Client: The target is the probable inosine/xanthosine triphosphatase from Aeropyrum pernix.

Its sequence: MAVTVAVGTSNPIKYRAVLRAFSRYYDVRVVMVSVDSGVGPQPSGVADVVGGALARAVRAVEKADSYFGVGVEAGPIEFPASGGYVETQVAAIVDRDCRATIGMSPSFEVDRRVLALMLDGVEMEKAVGVERHGGLGESVGFVGVATSGAVTRQDLTEHAVIMALIPRLMGYGSIATVEEIAAQAGASVECRSTRAI

The starting minibinder: SLMNPSQIKAGLKELNGMIAKFRRRKAATPKSNKALRDLFQDLVLIVESLAQLVKNGDVSLKEYKKRVREVKKFYQELVDAAQ

The two are predicted to dock like this:
Amino acid sequence: MAVTVAVGTSNPIKYRAVLRAFSRYYDVRVVMVSVDSGVGPQPSGVADVVGGALARAVRAVEKADSYFGVGVEAGPIEFPASGGYVETQVAAIVDRDCRATIGMSPSFEVDRRVLALMLDGVEMEKAVGVERHGGLGESVGFVGVATSGAVTRQDLTEHAVIMALIPRLMGYGSIATVEEIAAQAGASVECRSTRAI
Amino acid sequence: SLMNPSQIKAGLKELNGMIAKFRRRKAATPKSNKALRDLFQDLVLIVESLAQLVKNGDVSLKEYKKRVREVKKFYQELVDAAQ
Repeated sequence: MAVTVAVGTSNPIKYRAVLRAFSRYYDVRVVMVSVDSGVGPQPSGVADVVGGALARAVRAVEKADSYFGVGVEAGPIEFPASGGYVETQVAAIVDRDCRATIGMSPSFEVDRRVLALMLDGVEMEKAVGVERHGGLGESVGFVGVATSGAVTRQDLTEHAVIMALIPRLMGYGSIATVEEIAAQAGASVECRSTRAI
Repeated sequence: SLMNPSQIKAGLKELNGMIAKFRRRKAATPKSNKALRDLFQDLVLIVESLAQLVKNGDVSLKEYKKRVREVKKFYQELVDAAQ
């Protein structure tokens, strides 16, 4: 019987990344759910990026009553070596028991001027000055242009989701609650079990 | 603002047409070309999920139009690459 996965987004790129990631390991049915992250559209810092991803995942599993909920957020997060920040994507996977696992994409440095704009809420491609032409060609993203196609935005999202699956695939004996992970990130996210009563 | 009932009805009609089109393209693709069949199947699943958002009243007209434009662009890129 297929496992249901709700993705807290209306973005087809994130949908496809979650579908590709989960399909490696599960017989899966993935649906999009429009949810509010509780943070702005361009979060920055660990608390907002991780907290937003968790909130999307929680709201997705709650709204769809799915087996899993997935939230993905992108933004610069604190990293004490590279000018203080790196650009990353964070995936959160939440189950019906409010247990959460986190994964991060490969990350990269951002130019100091671009970073300052991003910390003020400017989205990365606008801050860099790269023209966008719309469509699912945005799956390439800035990273795809910068790497001449070696790594695309969709690759980063898919990898973040796969990383978030590791604790579940390996059968870790203890998986933290949403509230525990949120608190560790400096965020506050509530979760109520959706397991059938 | 969220889509009203008339906009929802029109949107679902458009999305159902797209789903039917993408299913036909998948069916017309030889089974030996699994990669291309999978890409058309991805498009079907994306549009089906968007249709559910529209049925639920969970998207604005502006967001609906943006997502449809993105799907059409992806489809056109796929068709162009297959030639």

Consultant: All the structures and binding outcomes here are computed predictions, and none has been measured.

Client: Is binding impaired by the substitution D58Q in the binder?

Consultant: Yes, it's predicted to be impaired. D58, in a binder loop, forms a salt bridge with target K63 and a backbone hydrogen bond to target S34. Glutamine lacks the negative charge, which may explain the loss, though the mutant has no reliable modelled pose. The starting design remains the parent sequence, on which the next mutant is built.

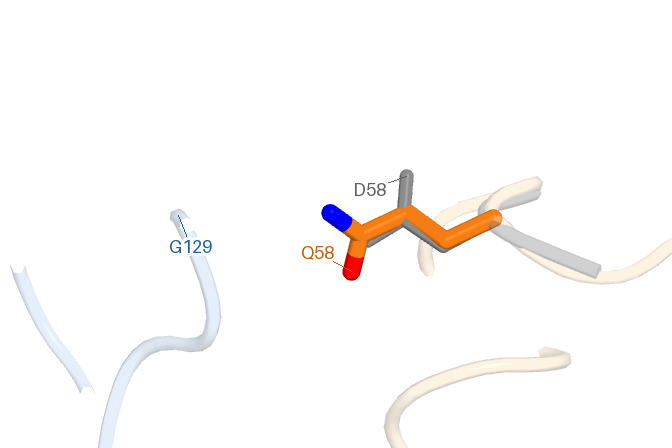
D58Q near target G129, with the old binder overlaid on the new pose, the old side chain gray, the new one orange and the target blue. Dashes in these pictures mark polar contacts in a single prediction; the description keeps to bonds found in a majority of the models.

Client: Is binding better after R67T with K73T, or not?

Consultant: Not. It's predicted to be worse. In binder helix 3, R67 hydrogen-bonds to target S10 and lies against S10, N11 and P12, while K73 only grazes target G134 and G135. The mutant can't be placed with confidence. Threonine probably lacks arginine's reach, but either substitution could be responsible, and neither is kept.

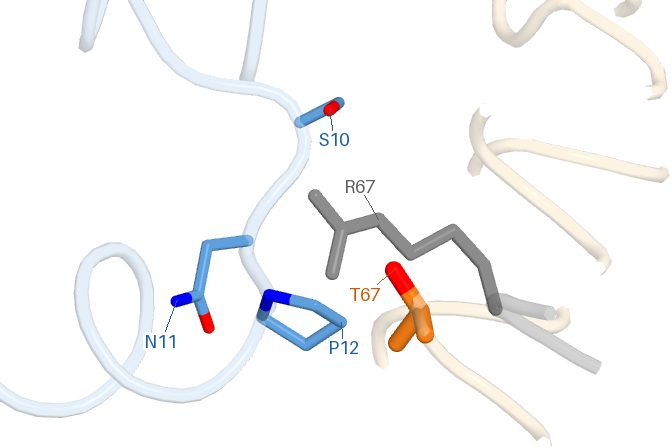
R67T beside target S10, N11 and P12.

Client: Is E70N with E77F a gain or a loss, in your view?

Consultant: Seemingly a loss, as modelled. In helix 3, E70 sits near the similarly charged target E138, and E77 brushes target L136 and G137. Removing a repulsion sounds helpful, yet the mutant's pose is uncertain, and the contacts don't explain why. The parent sequence stands.

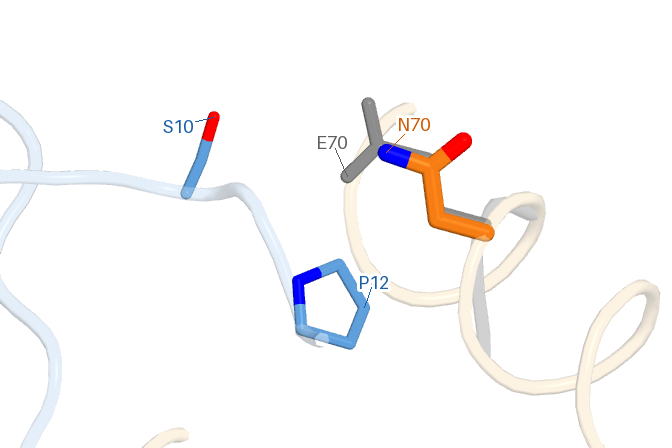
E70N in an overlay, with target S10 and P12.

Client: Does L50F with K73E impair binding?

Consultant: Not at all; predicted binding is greatly enhanced. In binder helix 2, L50 hardly reaches target M32, whereas the larger phenylalanine rests against both M32 and S10. In helix 3, E73 settles against target G134, which lysine only skimmed. The ring plausibly fills a gap, but the credit can't be divided between the two. This mutant becomes the parent sequence.

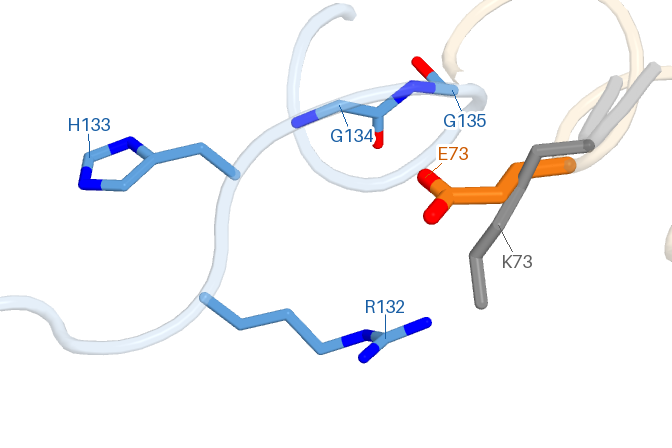
K73E beside target R132, H133, G134 and G135.

Client: Is binding better after E70Y, or not?

Consultant: Not. It's predicted to be far worse, so E70 stays. Tyrosine removes the like-charge pairing with target E138, yet no dependable pose emerges. Both mutants that replace this glutamate lose ground, so it may suit the site in a way its contacts don't reveal.

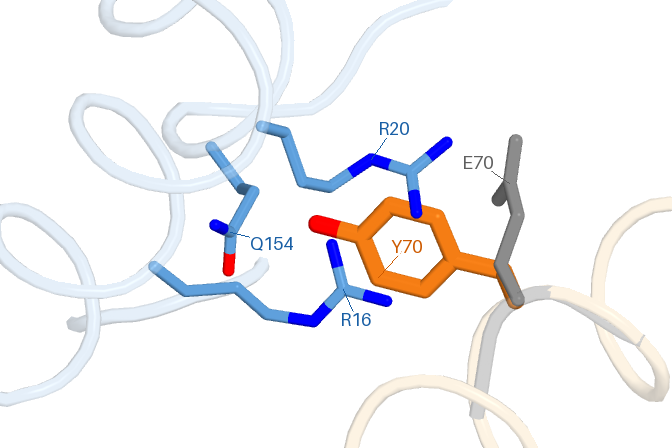
E70Y in an overlay, with target R16, R20 and Q154.

Client: Would you call R67E with F74Y a gain or a loss?

Consultant: A predicted loss, and the binder sits differently. E67 still hydrogen-bonds to target S10, but loses arginine's bond to that residue's backbone and its contact with P12. Along helix 3, F74 lies against target R16 and L136, whereas Y74 meets I13, T152, R153 and Q154, hydrogen-bonding to T152. These new contacts apparently don't compensate, and neither substitution is kept.

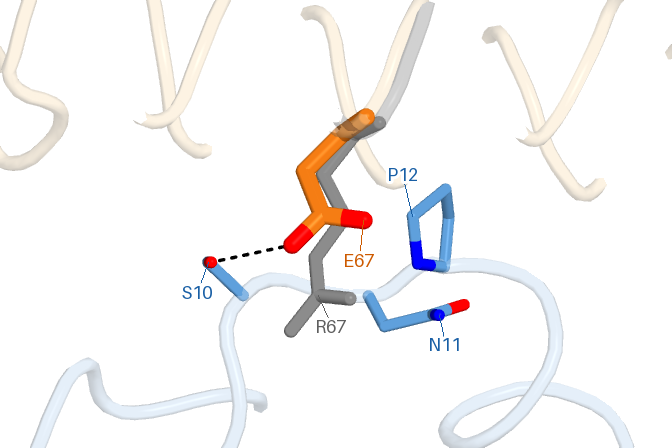
R67E in an overlay, with target S10, N11 and P12.

Client: Is binding impaired by R67H alone?

Consultant: Yes, severely, in the prediction. Histidine keeps the hydrogen bonds to target S10 but loses contact with N11, and binder S49 stops packing against target M32. Binder K66 gains a salt bridge to target E138, and E73 a hydrogen bond to the target's G134 backbone. Arginine's length may seat the binder better, though the contacts hardly explain so large a drop. R67 stays.

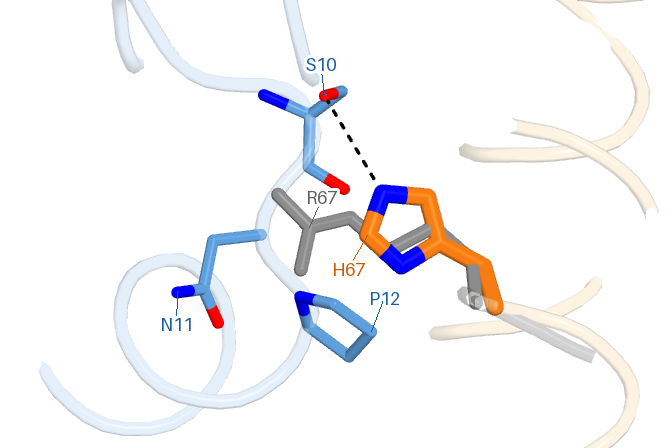
R67H beside target S10, N11 and P12.

Client: Is binding better after D42S with E73T, or not?

Consultant: Not. It's expected to be much worse. D42 in helix 2 forms a salt bridge with target R16, and E73 touches target G134. With small neutral residues at both, the mutant has no trustworthy pose. Lost charge or reach could matter at either position, so the parent sequence keeps both acids.

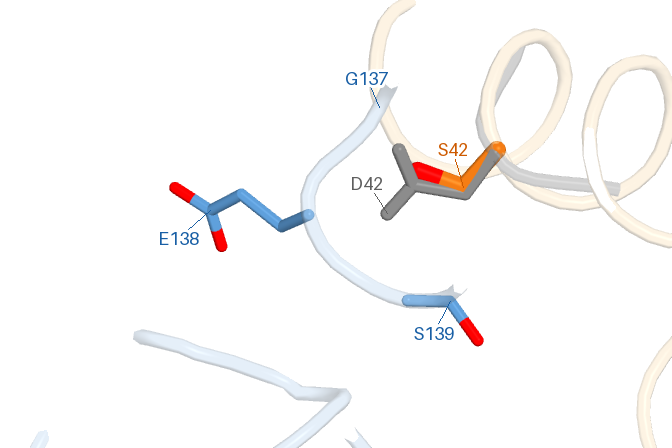
D42S in an overlay, with target G137, E138 and S139.

Client: Is F50V a gain or a loss?

Consultant: Seemingly a large loss in predicted binding. F50 covers target S10 and M32, while the valine mutant can't be reliably placed. Valine is hydrophobic too, but short, which suggests that this position needs size as well. F50 stays.

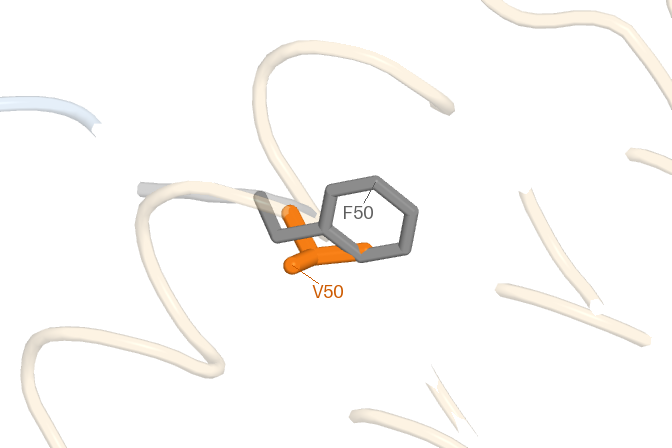
F50V in an overlay, with no target residue close enough to draw.

Client: Does D58I with E63Y impair binding?

Consultant: Yes, computed binding is badly impaired. Isoleucine can't form D58's salt bridge with target K63, and tyrosine puts a bulky ring where E63, in helix 3, hydrogen-bonds to target S10. No convincing pose results. Either could be to blame, and both are dropped.

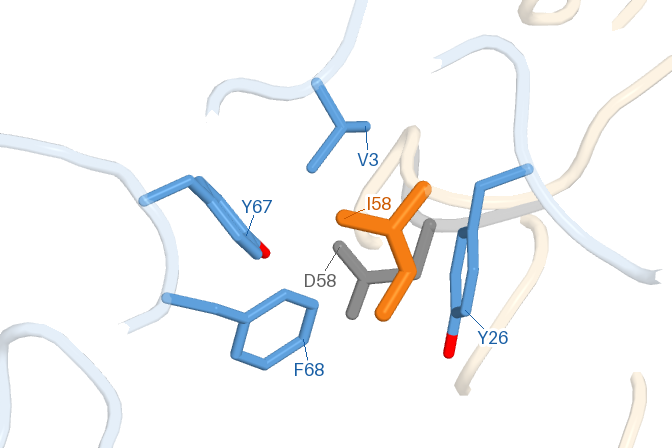
D58I in an overlay, with target V3, Y26, Y67 and F68.

Client: Is binding better after D58Q with E73T, or not?

Consultant: Not. The prediction is far worse. These replace the binder's partners for target K63 and G134, leaving the placement uncertain. D58Q alone also hurts the starting design, so the lost salt bridge probably contributes; E73T's share is unknown. The parent sequence is unchanged.

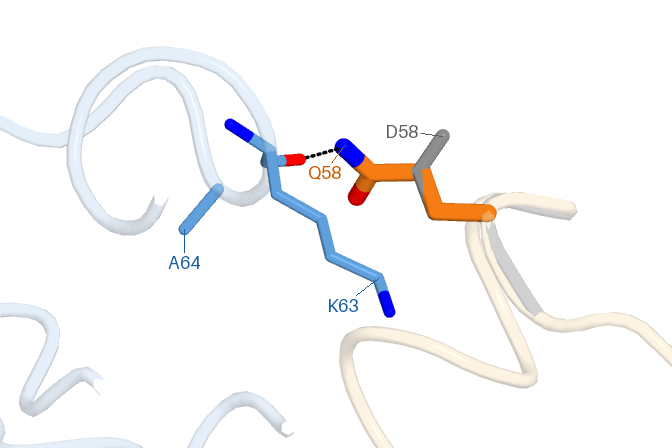
D58Q in an overlay, with target K63 and A64.

Client: In your view, is F74M a gain or a loss?

Consultant: A gain, by the prediction. Phenylalanine contacts target R16 and L136; methionine keeps R16 and trades L136 for P12 and I13. Its flexible chain may fit that hydrophobic patch on the target helix better than a rigid ring does. The gain comes despite binder D42 losing its salt bridge to target R16, and binder E73 nearing the negative target E138. M74 joins the parent sequence.

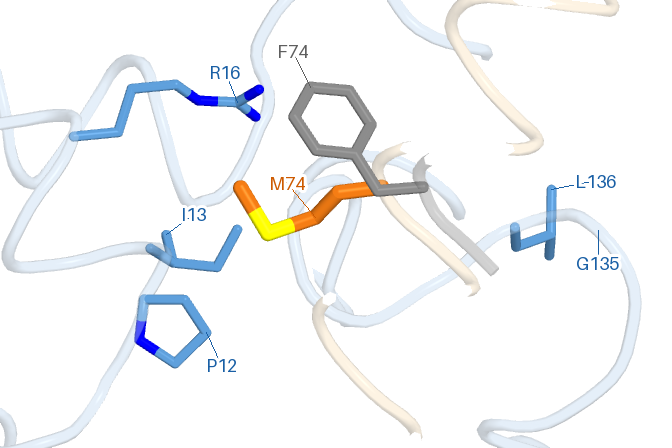
F74M among target P12, I13, R16, G135 and L136.

Client: Is binding impaired by I46W with M74V?

Consultant: Yes, heavily, as modelled. In helix 2, W46 retains isoleucine's contacts with target P12 and Y15, adding M32 and a hydrogen bond to the S10 backbone. V74, however, makes no consistent target contact. Binder D42, D58 and R67 recover some earlier contacts, but L53 loses its packing against target S10, and R67 its bond to that backbone. Valine may be too short, or tryptophan may shift the fit. Neither is kept.

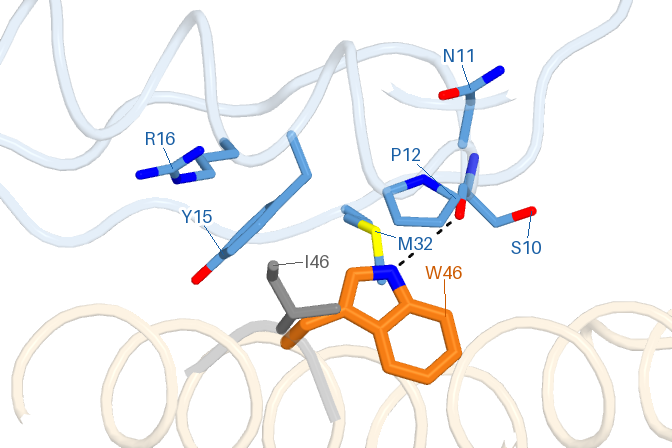
I46W among target S10, N11, P12, Y15, R16 and M32.

Client: Is binding better after S49W, or not?

Consultant: Not. It's predicted to be far worse. S49 in helix 2 nestles against target Y15 and M32 and hydrogen-bonds to the backbone of M32, on a strand. Tryptophan probably can't fit there or reproduce that bond, and the mutant has no clear pose. S49 stays.

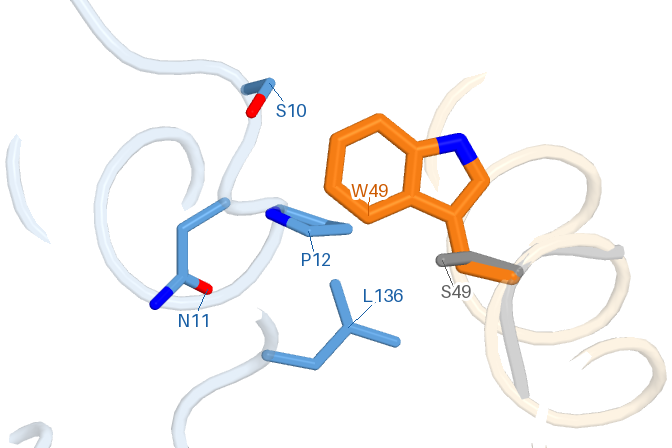
S49W in an overlay, with target S10, N11, P12 and L136.

Client: Is D38R with L39D a gain or a loss?

Consultant: Seemingly a gain in computed binding. Both original residues, in helix 2, only graze target R20. D39 now forms salt bridges with target R16 and R20, while R38 lies against R20 despite their shared charge. Binder E77 also gains a hydrogen bond to the target's G137 backbone. An acid facing both arginines is a plausible cause, though neither substitution is tested alone. Both enter the parent sequence.

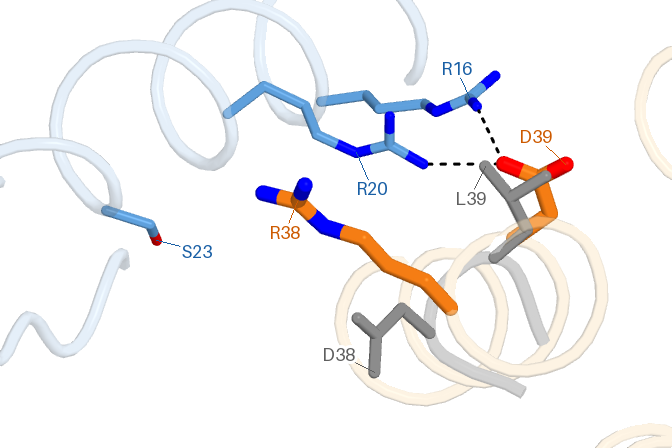
D38R and L39D beside target R16, R20 and S23.

Client: Is binding impaired by S49M?

Consultant: Yes, it's predicted to be sharply impaired. Serine's close fit against target Y15 and M32 gives way to an uncertain pose. Methionine is flexible, but like tryptophan it is larger and lacks the hydroxyl, so crowding, the lost hydrogen bond or both could explain it. S49 stays.

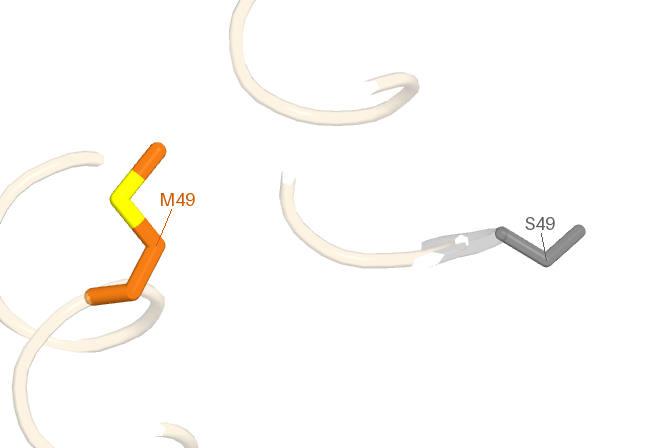
S49M in an overlay, with no target residue near enough to show.

Client: Which design ranks best overall?

Consultant: The one carrying D38R, L39D, L50F, K73E and F74M. It's predicted to bind far better than the starting design, with a confidently modelled interface.

Its sequence: SLMNPSQIKAGLKELNGMIAKFRRRKAATPKSNKALRRDFQDLVLIVESFAQLVKNGDVSLKEYKKRVREVKEMYQELVDAAQ

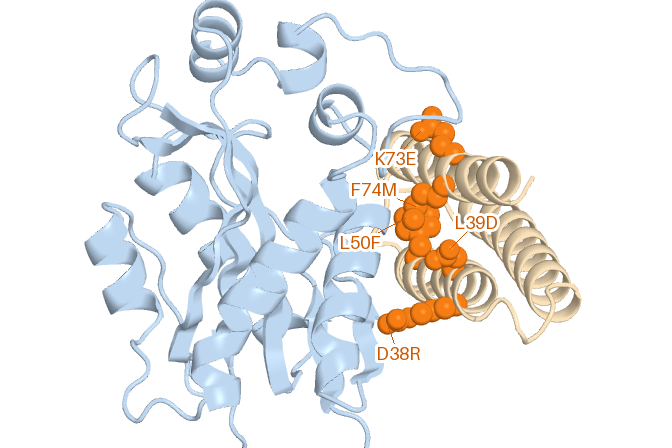
The final complex, with the target pale blue, the binder pale orange and side chains that differ from the start as orange spheres.

Client: What does this target want from a binder?

Consultant: The predictions favor a hydrophobic center with polar anchors around it. Binder L45, I46, F50 and L53 together cover target P12, Y15 and M32 and their neighbors. Position 50 does best with a large aromatic ring, and 74 with flexible methionine against target P12 and I13. Position 49 favors small, polar serine, bonded to the target's M32 backbone.

Around that center, they favor acids at binder positions 39 and 42 facing target R16 and R20, and at 58 facing target K63. Binder E63 and the long R67 hydrogen-bond to target S10. The evidence for 39, 42 and 63 comes only from paired substitutions, and that for 45 and 53 only from contacts.

The predictions argue against bulk at 49, a short side chain at 50, a neutral residue at 58, and replacing R67. They also favor keeping E70 despite nearby target E138, so a like-charge pair alone is a poor reason to change a residue.